Antibody edits at the surface of a Pontibacillus PilZ domain

The target was a PilZ domain-containing protein from Pontibacillus, and the site was a surface of strands bordered by loops and a helix.

Target sequence: MYYKRNEPFRYTFGTPISGVIQKAESEKEPHTYEAKILDLSQHGAKIEVVHTEKWDSDTPVLIQFTLLEEEFVANGIVKWHKLLGSTHLYGLDLETSEEWRKSLINTLKQVARNNL

Starting antibody Fv: VH: EVQLVESGPALVKPTQTLTLTCSFSGFSLSDDMNAISWIRQPPGKALEWLALILVYKKKTYITYSSSLKTRLTISKDTSKSQVVLTMTNMDPVDTATYYCARIELGSGRSRRGFDLWGRGTLVTVSS VL: QPVLTQPPSASGTPGQRVTISCSGSSSILSKHGMSWYQQVPGTAPKLLIYGSSKRASGVPDRFSGSKSATSASLAISGLQSEDEADYYCAAGTPSTLLGTVFGGGTKLTVL

Predicted starting complex, target first:
Amino acid sequence: MYYKRNEPFRYTFGTPISGVIQKAESEKEPHTYEAKILDLSQHGAKIEVVHTEKWDSDTPVLIQFTLLEEEFVANGIVKWHKLLGSTHLYGLDLETSEEWRKSLINTLKQVARNNL
Amino acid sequence: EVQLVESGPALVKPTQTLTLTCSFSGFSLSDDMNAISWIRQPPGKALEWLALILVYKKKTYITYSSSLKTRLTISKDTSKSQVVLTMTNMDPVDTATYYCARIELGSGRSRRGFDLWGRGTLVTVSS
Amino acid sequence: QPVLTQPPSASGTPGQRVTISCSGSSSILSKHGMSWYQQVPGTAPKLLIYGSSKRASGVPDRFSGSKSATSASLAISGLQSEDEADYYCAAGTPSTLLGTVFGGGTKLTVL
Repeated sequence: MYYKRNEPFRYTFGTPISGVIQKAESEKEPHTYEAKILDLSQHGAKIEVVHTEKWDSDTPVLIQFTLLEEEFVANGIVKWHKLLGSTHLYGLDLETSEEWRKSLINTLKQVARNNL
Repeated sequence: EVQLVESGPALVKPTQTLTLTCSFSGFSLSDDMNAISWIRQPPGKALEWLALILVYKKKTYITYSSSLKTRLTISKDTSKSQVVLTMTNMDPVDTATYYCARIELGSGRSRRGFDLWGRGTLVTVSS
Repeated sequence: QPVLTQPPSASGTPGQRVTISCSGSSSILSKHGMSWYQQVPGTAPKLLIYGSSKRASGVPDRFSGSKSATSASLAISGLQSEDEADYYCAAGTPSTLLGTVFGGGTKLTVL
């Protein structure tokens, strides 16, 4: 998978990477789960979460993950949800800065090179 | 000019509730993504992480140490540039220097380290 | 939470290279970047290394970090008397948002 100039770059992982996702709270007990990240782009992520909650569209979340020793943290919103047994599949829109997006793309390019 | 200052009681009796305030200046919790954490250190002993609060664009995210979770509450007052830690049922083993510290996340690219620390405040728990 | 283990002490003479180890489970060390802190007695800790090997701003390049699946190391080359301090490793904890665990600390003596 190669990044083209001026096109959205979406990377699908052969083995999902581990991350953490938390729903926004106002000082109540935190709802924090491990997330398996299936794919990433500059503005989105597809993740799997095994939990008993259901997060509807427009639920605000924070996601944290590490790629090649680089830490990424982003706010996001749930855009869609699909339930497969006990596994929740979420599509997220990520609220990111230009600096964050440049860093992500550079890191994903390195991930792609290591797999080639 | 960028700093954190801890405040609270120097002496607490066993069973009492400890309240500590971290006052920060030179940055905002809401403008960039920043996290404030509480970390303690008993005299002559190791650092122990306690809790973290992250605030970004009016959304709040909180994490507690699993072993102390039932005794801890972390909260914010962004209008006063303060983060508050409450710890219930204090015991002499909780005697420690309590630090607040920051993880600067900037645009969501964490260095994953506490890059700014207060001087700490010693809390003694004794009869 | 999993324990990070450091030797309680280390020593060296000025000009030498000293390494301080930090061992832990692969569930911690394989998934998260490591950080290292220097604490001069009577002061707050200071960040030295983040992301396992990256120096924080203002940290001399004689400080370096590395990591394997079960161990991380801080190396100090060209040891100086002002390097006498306590050194702590730290890592992110799994399944927590920005949760942190510290090692037990290593007292470095400069002879």

All structures and binding effects described here were computed, and none was measured in an experiment. Antibody residues carry the label HC or LC for heavy or light chain, and numbering runs sequentially along each chain.

In the starting model, CDR-H2 lay against target Gln22 to Glu25 and Pro60 to Leu62. CDR-H3 reached target Glu70 to Val73 and the helix at Trp100, while CDR-L3 covered target Gln22, Leu62 and Gln64. Each step was built on and compared with the best design so far, called the reference.

HC T60S + HC R111G ranked better than the start and became the reference. HC Thr60 had formed a backbone hydrogen bond with target Glu25, which the serine only grazed. HC Arg111 had no steady contact, and the glycine merely brushed target Glu71. Elsewhere, HC Tyr56 gained a hydrogen bond to target Glu95. That bond may have helped, but the contacts at the edited positions did not explain the gain.

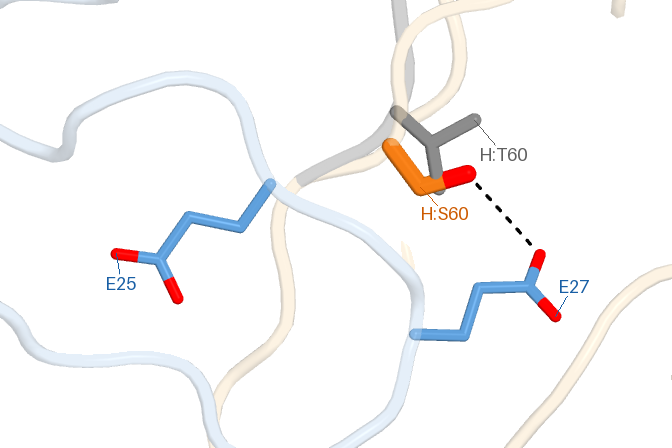
HC T60S near target Glu25 and Glu27, with the old side chain gray, the new one orange and target residues blue. The close-ups each come from a single predicted structure, whose polar contacts are dashed; some don't hold up in repeat predictions, and the text doesn't count them.

HC L54G + LC L97F scored below the reference. Glycine removed the packing of HC Leu54 against target Leu62, while the phenylalanine kept the contacts of LC Leu97 and added target Val20 and Thr32. The antibody shifted, separating HC Met33 from target Val73 and breaking the salt bridge from HC Lys57 to target Glu95. The ring's wider reach apparently did not offset these losses.

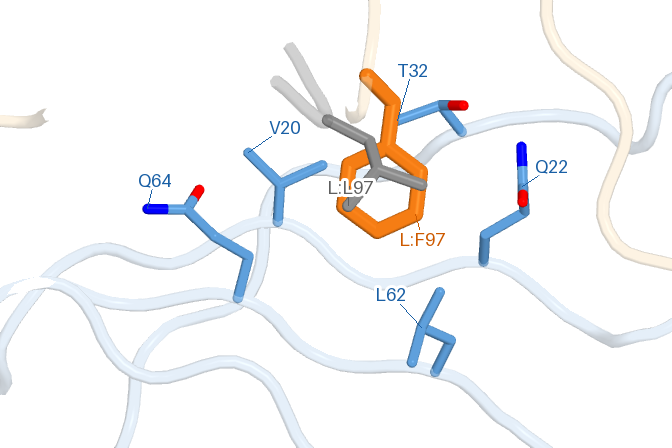
LC L97F with target Val20, Gln22, Thr32, Leu62 and Gln64.

With HC Y56G + HC G111E, the design ranked worse. HC Tyr56 had rested against target Asn75 and Glu95 and hydrogen-bonded to the latter. Glycine scarcely reached Asn75, and the neighboring HC Lys57 salt bridge disappeared. HC Glu111 made only marginal contact with target Glu71, though it brought like charges together. Either the lost ring or the added charge could have been responsible.

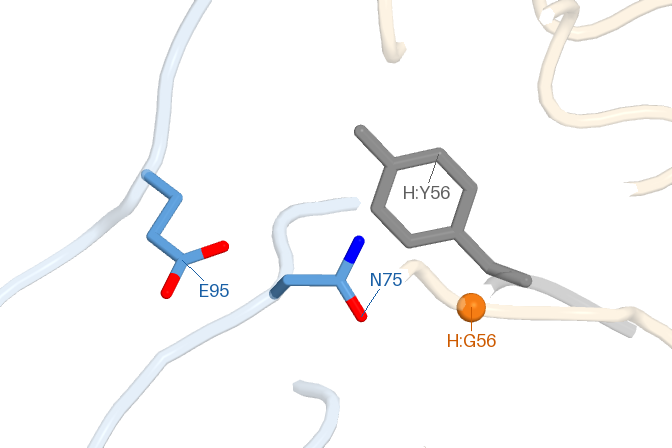
HC Y56G with target Asn75 and Glu95.

The step HC Y61S + LC G33R scored far below the reference. HC Tyr61 had packed against target Gln22, Ala24, Val61 and Leu62, whereas LC Gly33 had only skimmed target Glu69. The edited antibody could not be placed reliably, so its contacts were unknown. Loss of the broad aromatic contact was a plausible cause, as was crowding by the arginine.

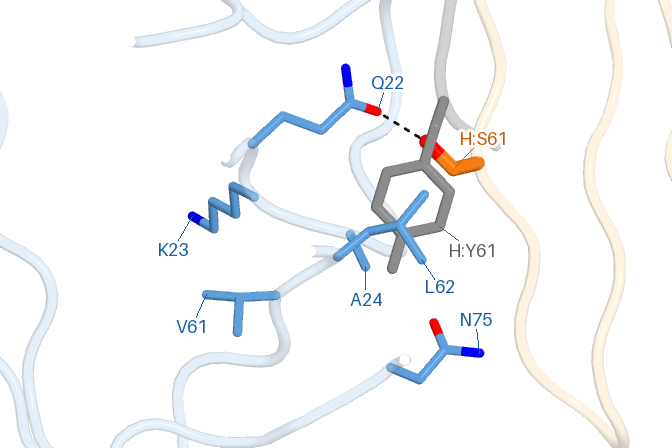
HC Y61S with target Gln22, Lys23, Ala24, Val61, Leu62 and Asn75.

HC L54D + LC L97Y ranked far worse. Both leucines had touched target Leu62, and the model again gave no dependable placement after their replacement. A carboxylate beside this nonpolar residue would probably be costly to desolvate, although the bulkier tyrosine may also have contributed.

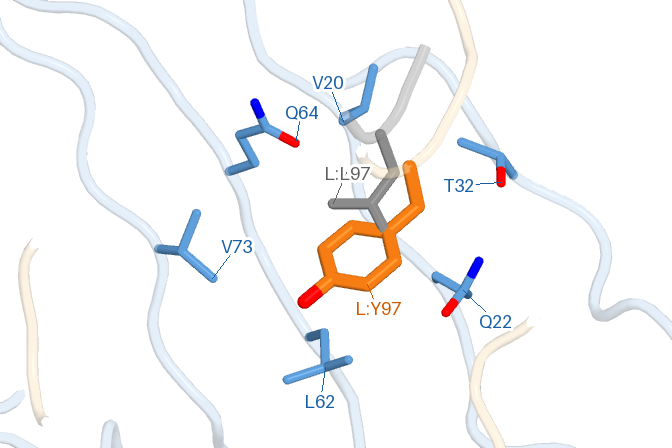
LC L97Y with target Val20, Gln22, Thr32, Leu62, Gln64 and Val73.

Combining HC L54R + LC K54L gave a design that scored below the reference. HC Arg54 still lay against target Leu62 and added a hydrogen bond to target Asn75, but the LC edit removed a salt bridge to target Glu70. The antibody moved, losing backbone hydrogen bonds from HC Ile62 to target Gln22 and from HC Gly108 to target Val73. New contacts, including one with target Ser97, seemed insufficient compensation.

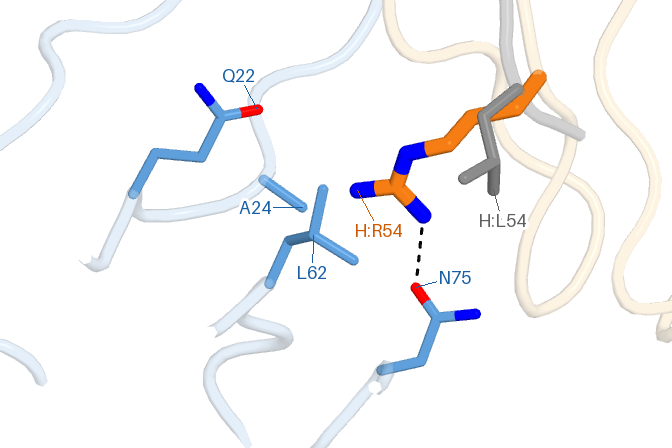
HC L54R with target Gln22, Ala24, Leu62 and Asn75, the old antibody overlaid on the new pose.

HC Y56S + HC G108Y ranked about level with the reference and was not kept. HC Ser56 exchanged the tyrosine's packing and its bond to target Glu95 for a hydrogen bond to target Asn75. HC Tyr108 leaned on target Glu99 in the helix, replacing the glycine's backbone bonds to target Val73 and Trp100. Gains and losses may have balanced, and neither original residue was indispensable in this pairing.

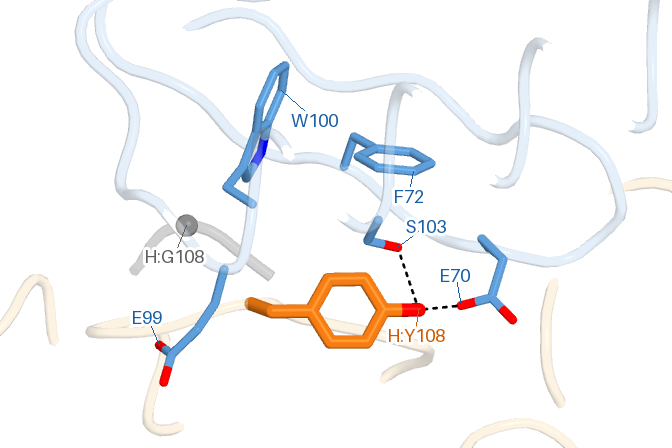
HC G108Y with target Glu70, Phe72, Glu99, Trp100 and Ser103, the old antibody overlaid on the new pose.

After HC S60Y + LC L98D, the design ranked far worse. HC Tyr60 gained packing and a backbone hydrogen bond with target Glu25. LC Asp98, however, touched target Val20 and gave up the leucine's packing and backbone bond at target Gln64. LC Leu97 also left Gln64, and HC Tyr56 lost its bond to target Glu95. Despite several new LC contacts, a disturbed CDR-L3 was a possible cause, though the two edits were not separated.

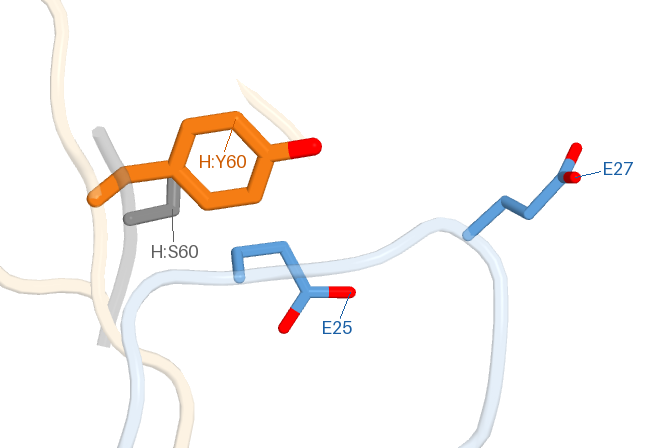
HC S60Y with target Glu25 and Glu27.

HC K59R + HC R109Y left the ranking essentially unchanged, and the reference stayed. HC Arg59 preserved the packing on target Ala24 and Pro60 and added a salt bridge to target Glu95. HC Tyr109 gave up a salt bridge to target Glu70, but lay against target Phe72, Glu99, Trp100 and Ser103 and hydrogen-bonded to Glu99. This patch appeared to accept either a long cation or a polar aromatic ring.

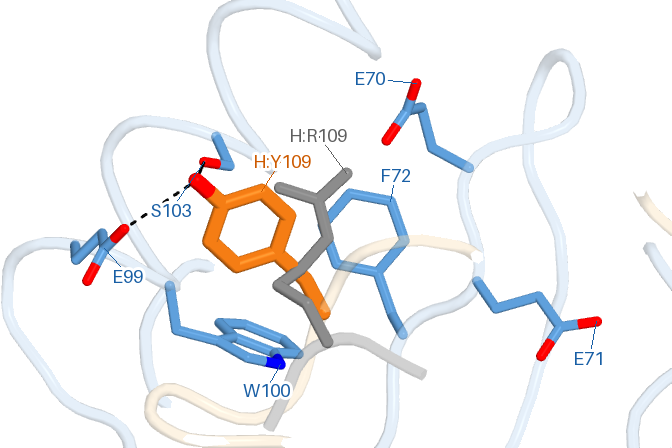
HC R109Y with target Glu70, Glu71, Phe72, Glu99, Trp100 and Ser103.

The step HC S110R + LC L97I scored on a par with the reference and was not carried forward. HC Arg110 traded the serine's backbone bond with target Glu71 for packing and a salt bridge to target Glu70. HC Arg109 lost its own bridge to that glutamate, so the charge pair had in effect changed hands. LC Ile97 held on to target Leu62, gaining Val20 while leaving Gln22 and Gln64.

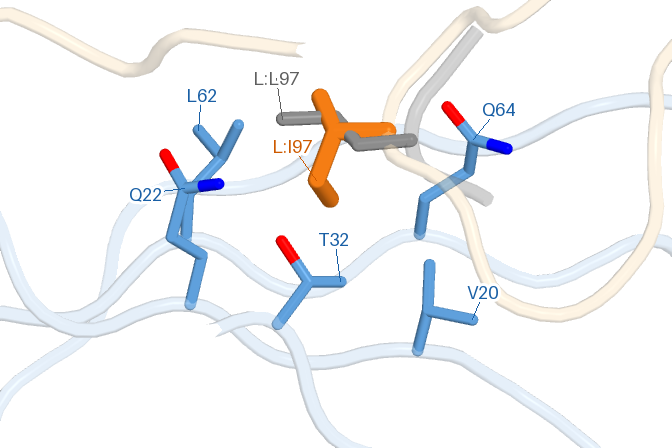
LC L97I with target Val20, Gln22, Thr32, Leu62 and Gln64.

HC K59L + LC K31S scored above the reference and replaced it. HC Leu59 sat on target Ala24 and Pro60 as the lysine had, and LC Ser31 retained the backbone hydrogen bond to target Thr66. Neither contact called for a positive charge. Leucine may have suited the nonpolar patch better, but the gain could not be assigned to one edit.

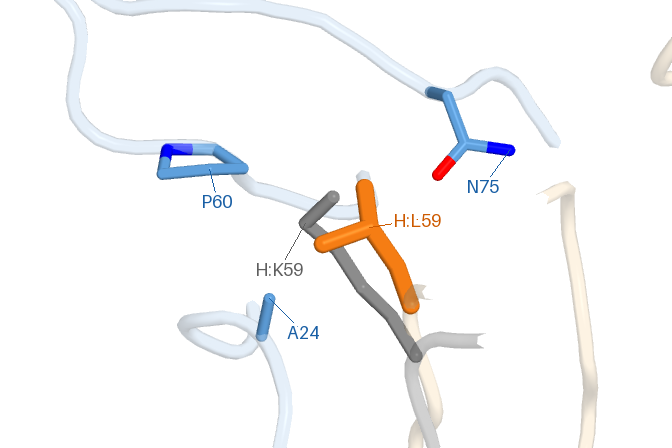
HC K59L with target Ala24, Pro60 and Asn75.

With HC I103N + LC T96I, the design scored below the new reference. HC position 103 had no steady target contact before or after, and LC position 96 only swapped glancing contacts near target Val20, Thr32 and Gln64 for one with Glu71. Nearby, LC Ser95 lost its hydrogen bond and packing with target Glu34, and LC Leu97 left target Gln22, suggesting an indirect effect on loop shape.

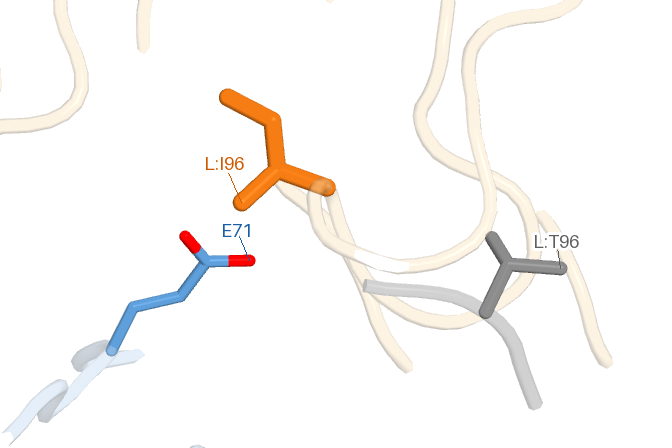
LC T96I with target Glu71, the old antibody overlaid on the new pose.

HC L59I + HC Y61I ranked far worse. HC Ile59 maintained contact with target Ala24 and Pro60. HC Tyr61 had spanned target Gln22 to Ala24, Val61 and Leu62, hydrogen-bonding to Asn75 and the Val61 backbone, whereas isoleucine reached only Ala24 and Leu62. The flanking backbone bonds also went: HC Ser60 to target Glu25, present again in this reference, and HC Ile62 to target Gln22. These losses pointed to the missing ring and hydroxyl as the likelier cause.

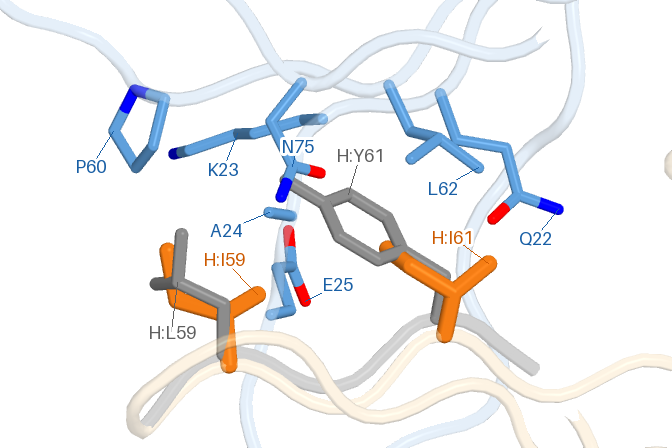
HC L59I + HC Y61I with target Gln22 to Glu25, Pro60, Leu62 and Asn75.

HC G106S + HC F114I ranked better and became the reference. Neither CDR-H3 position made steady contact with the target before or after. Meanwhile, LC Ser31 lost its bond to target Thr66, and LC Leu97 moved off target Gln22. The contacts did not account for the improvement.

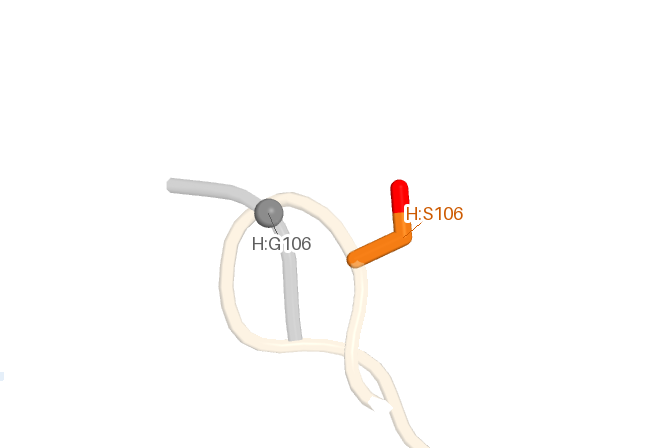
HC G106S, with no target residue near enough to be drawn.

That design was the best overall and ranked far better than the start. It carried HC K59L + HC T60S + HC G106S + HC R111G + HC F114I + LC K31S, and its interface was predicted with confidence.

Final sequence: VH: EVQLVESGPALVKPTQTLTLTCSFSGFSLSDDMNAISWIRQPPGKALEWLALILVYKKLSYITYSSSLKTRLTISKDTSKSQVVLTMTNMDPVDTATYYCARIELSSGRSGRGIDLWGRGTLVTVSS VL: QPVLTQPPSASGTPGQRVTISCSGSSSILSSHGMSWYQQVPGTAPKLLIYGSSKRASGVPDRFSGSKSATSASLAISGLQSEDEADYYCAAGTPSTLLGTVFGGGTKLTVL

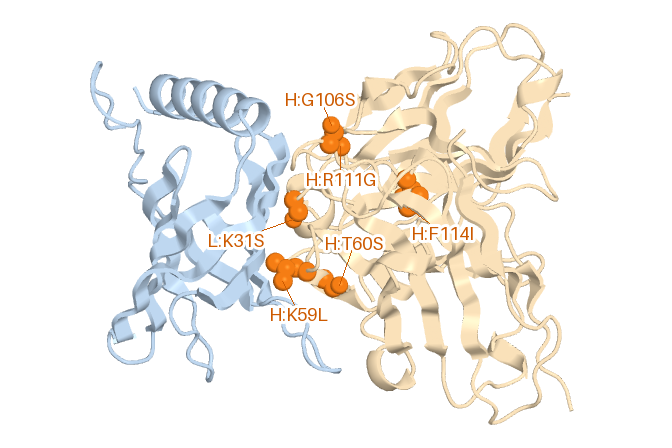
The final complex, with the target pale blue, the antibody pale orange and side chains that differ from the start as orange spheres.

Because every edit came in a pair, preferences at single positions remained inferences. The predictions most clearly favored tyrosine at HC 61, whose ring and hydroxyl could both cover the surface around target Ala24 and Leu62 and bond to Asn75. They also favored aliphatic side chains around target Leu62, namely leucine at HC 54 and leucine or isoleucine at LC 97, along with leucine at HC 59 over target Ala24 and Pro60. The target's acidic residues were served by cations and hydrogen-bond donors: HC Tyr56 and Lys57 at Glu95, HC Arg109 and Arg112 at Glu70 and Glu71, and LC Ser95 at Glu34. There was some latitude here, since designs with serine at HC 56 or tyrosine at HC 109 held their rank.

The predictions disfavored designs with serine or isoleucine at HC 61, glycine or a charged residue at HC 54, glycine at HC 56, an aromatic ring at LC 97 or aspartate at LC 98. Added contacts brought no net benefit when the antibody shifted and lost established ones, and the favored designs kept the CDR-H2 packing intact while changing residues around it.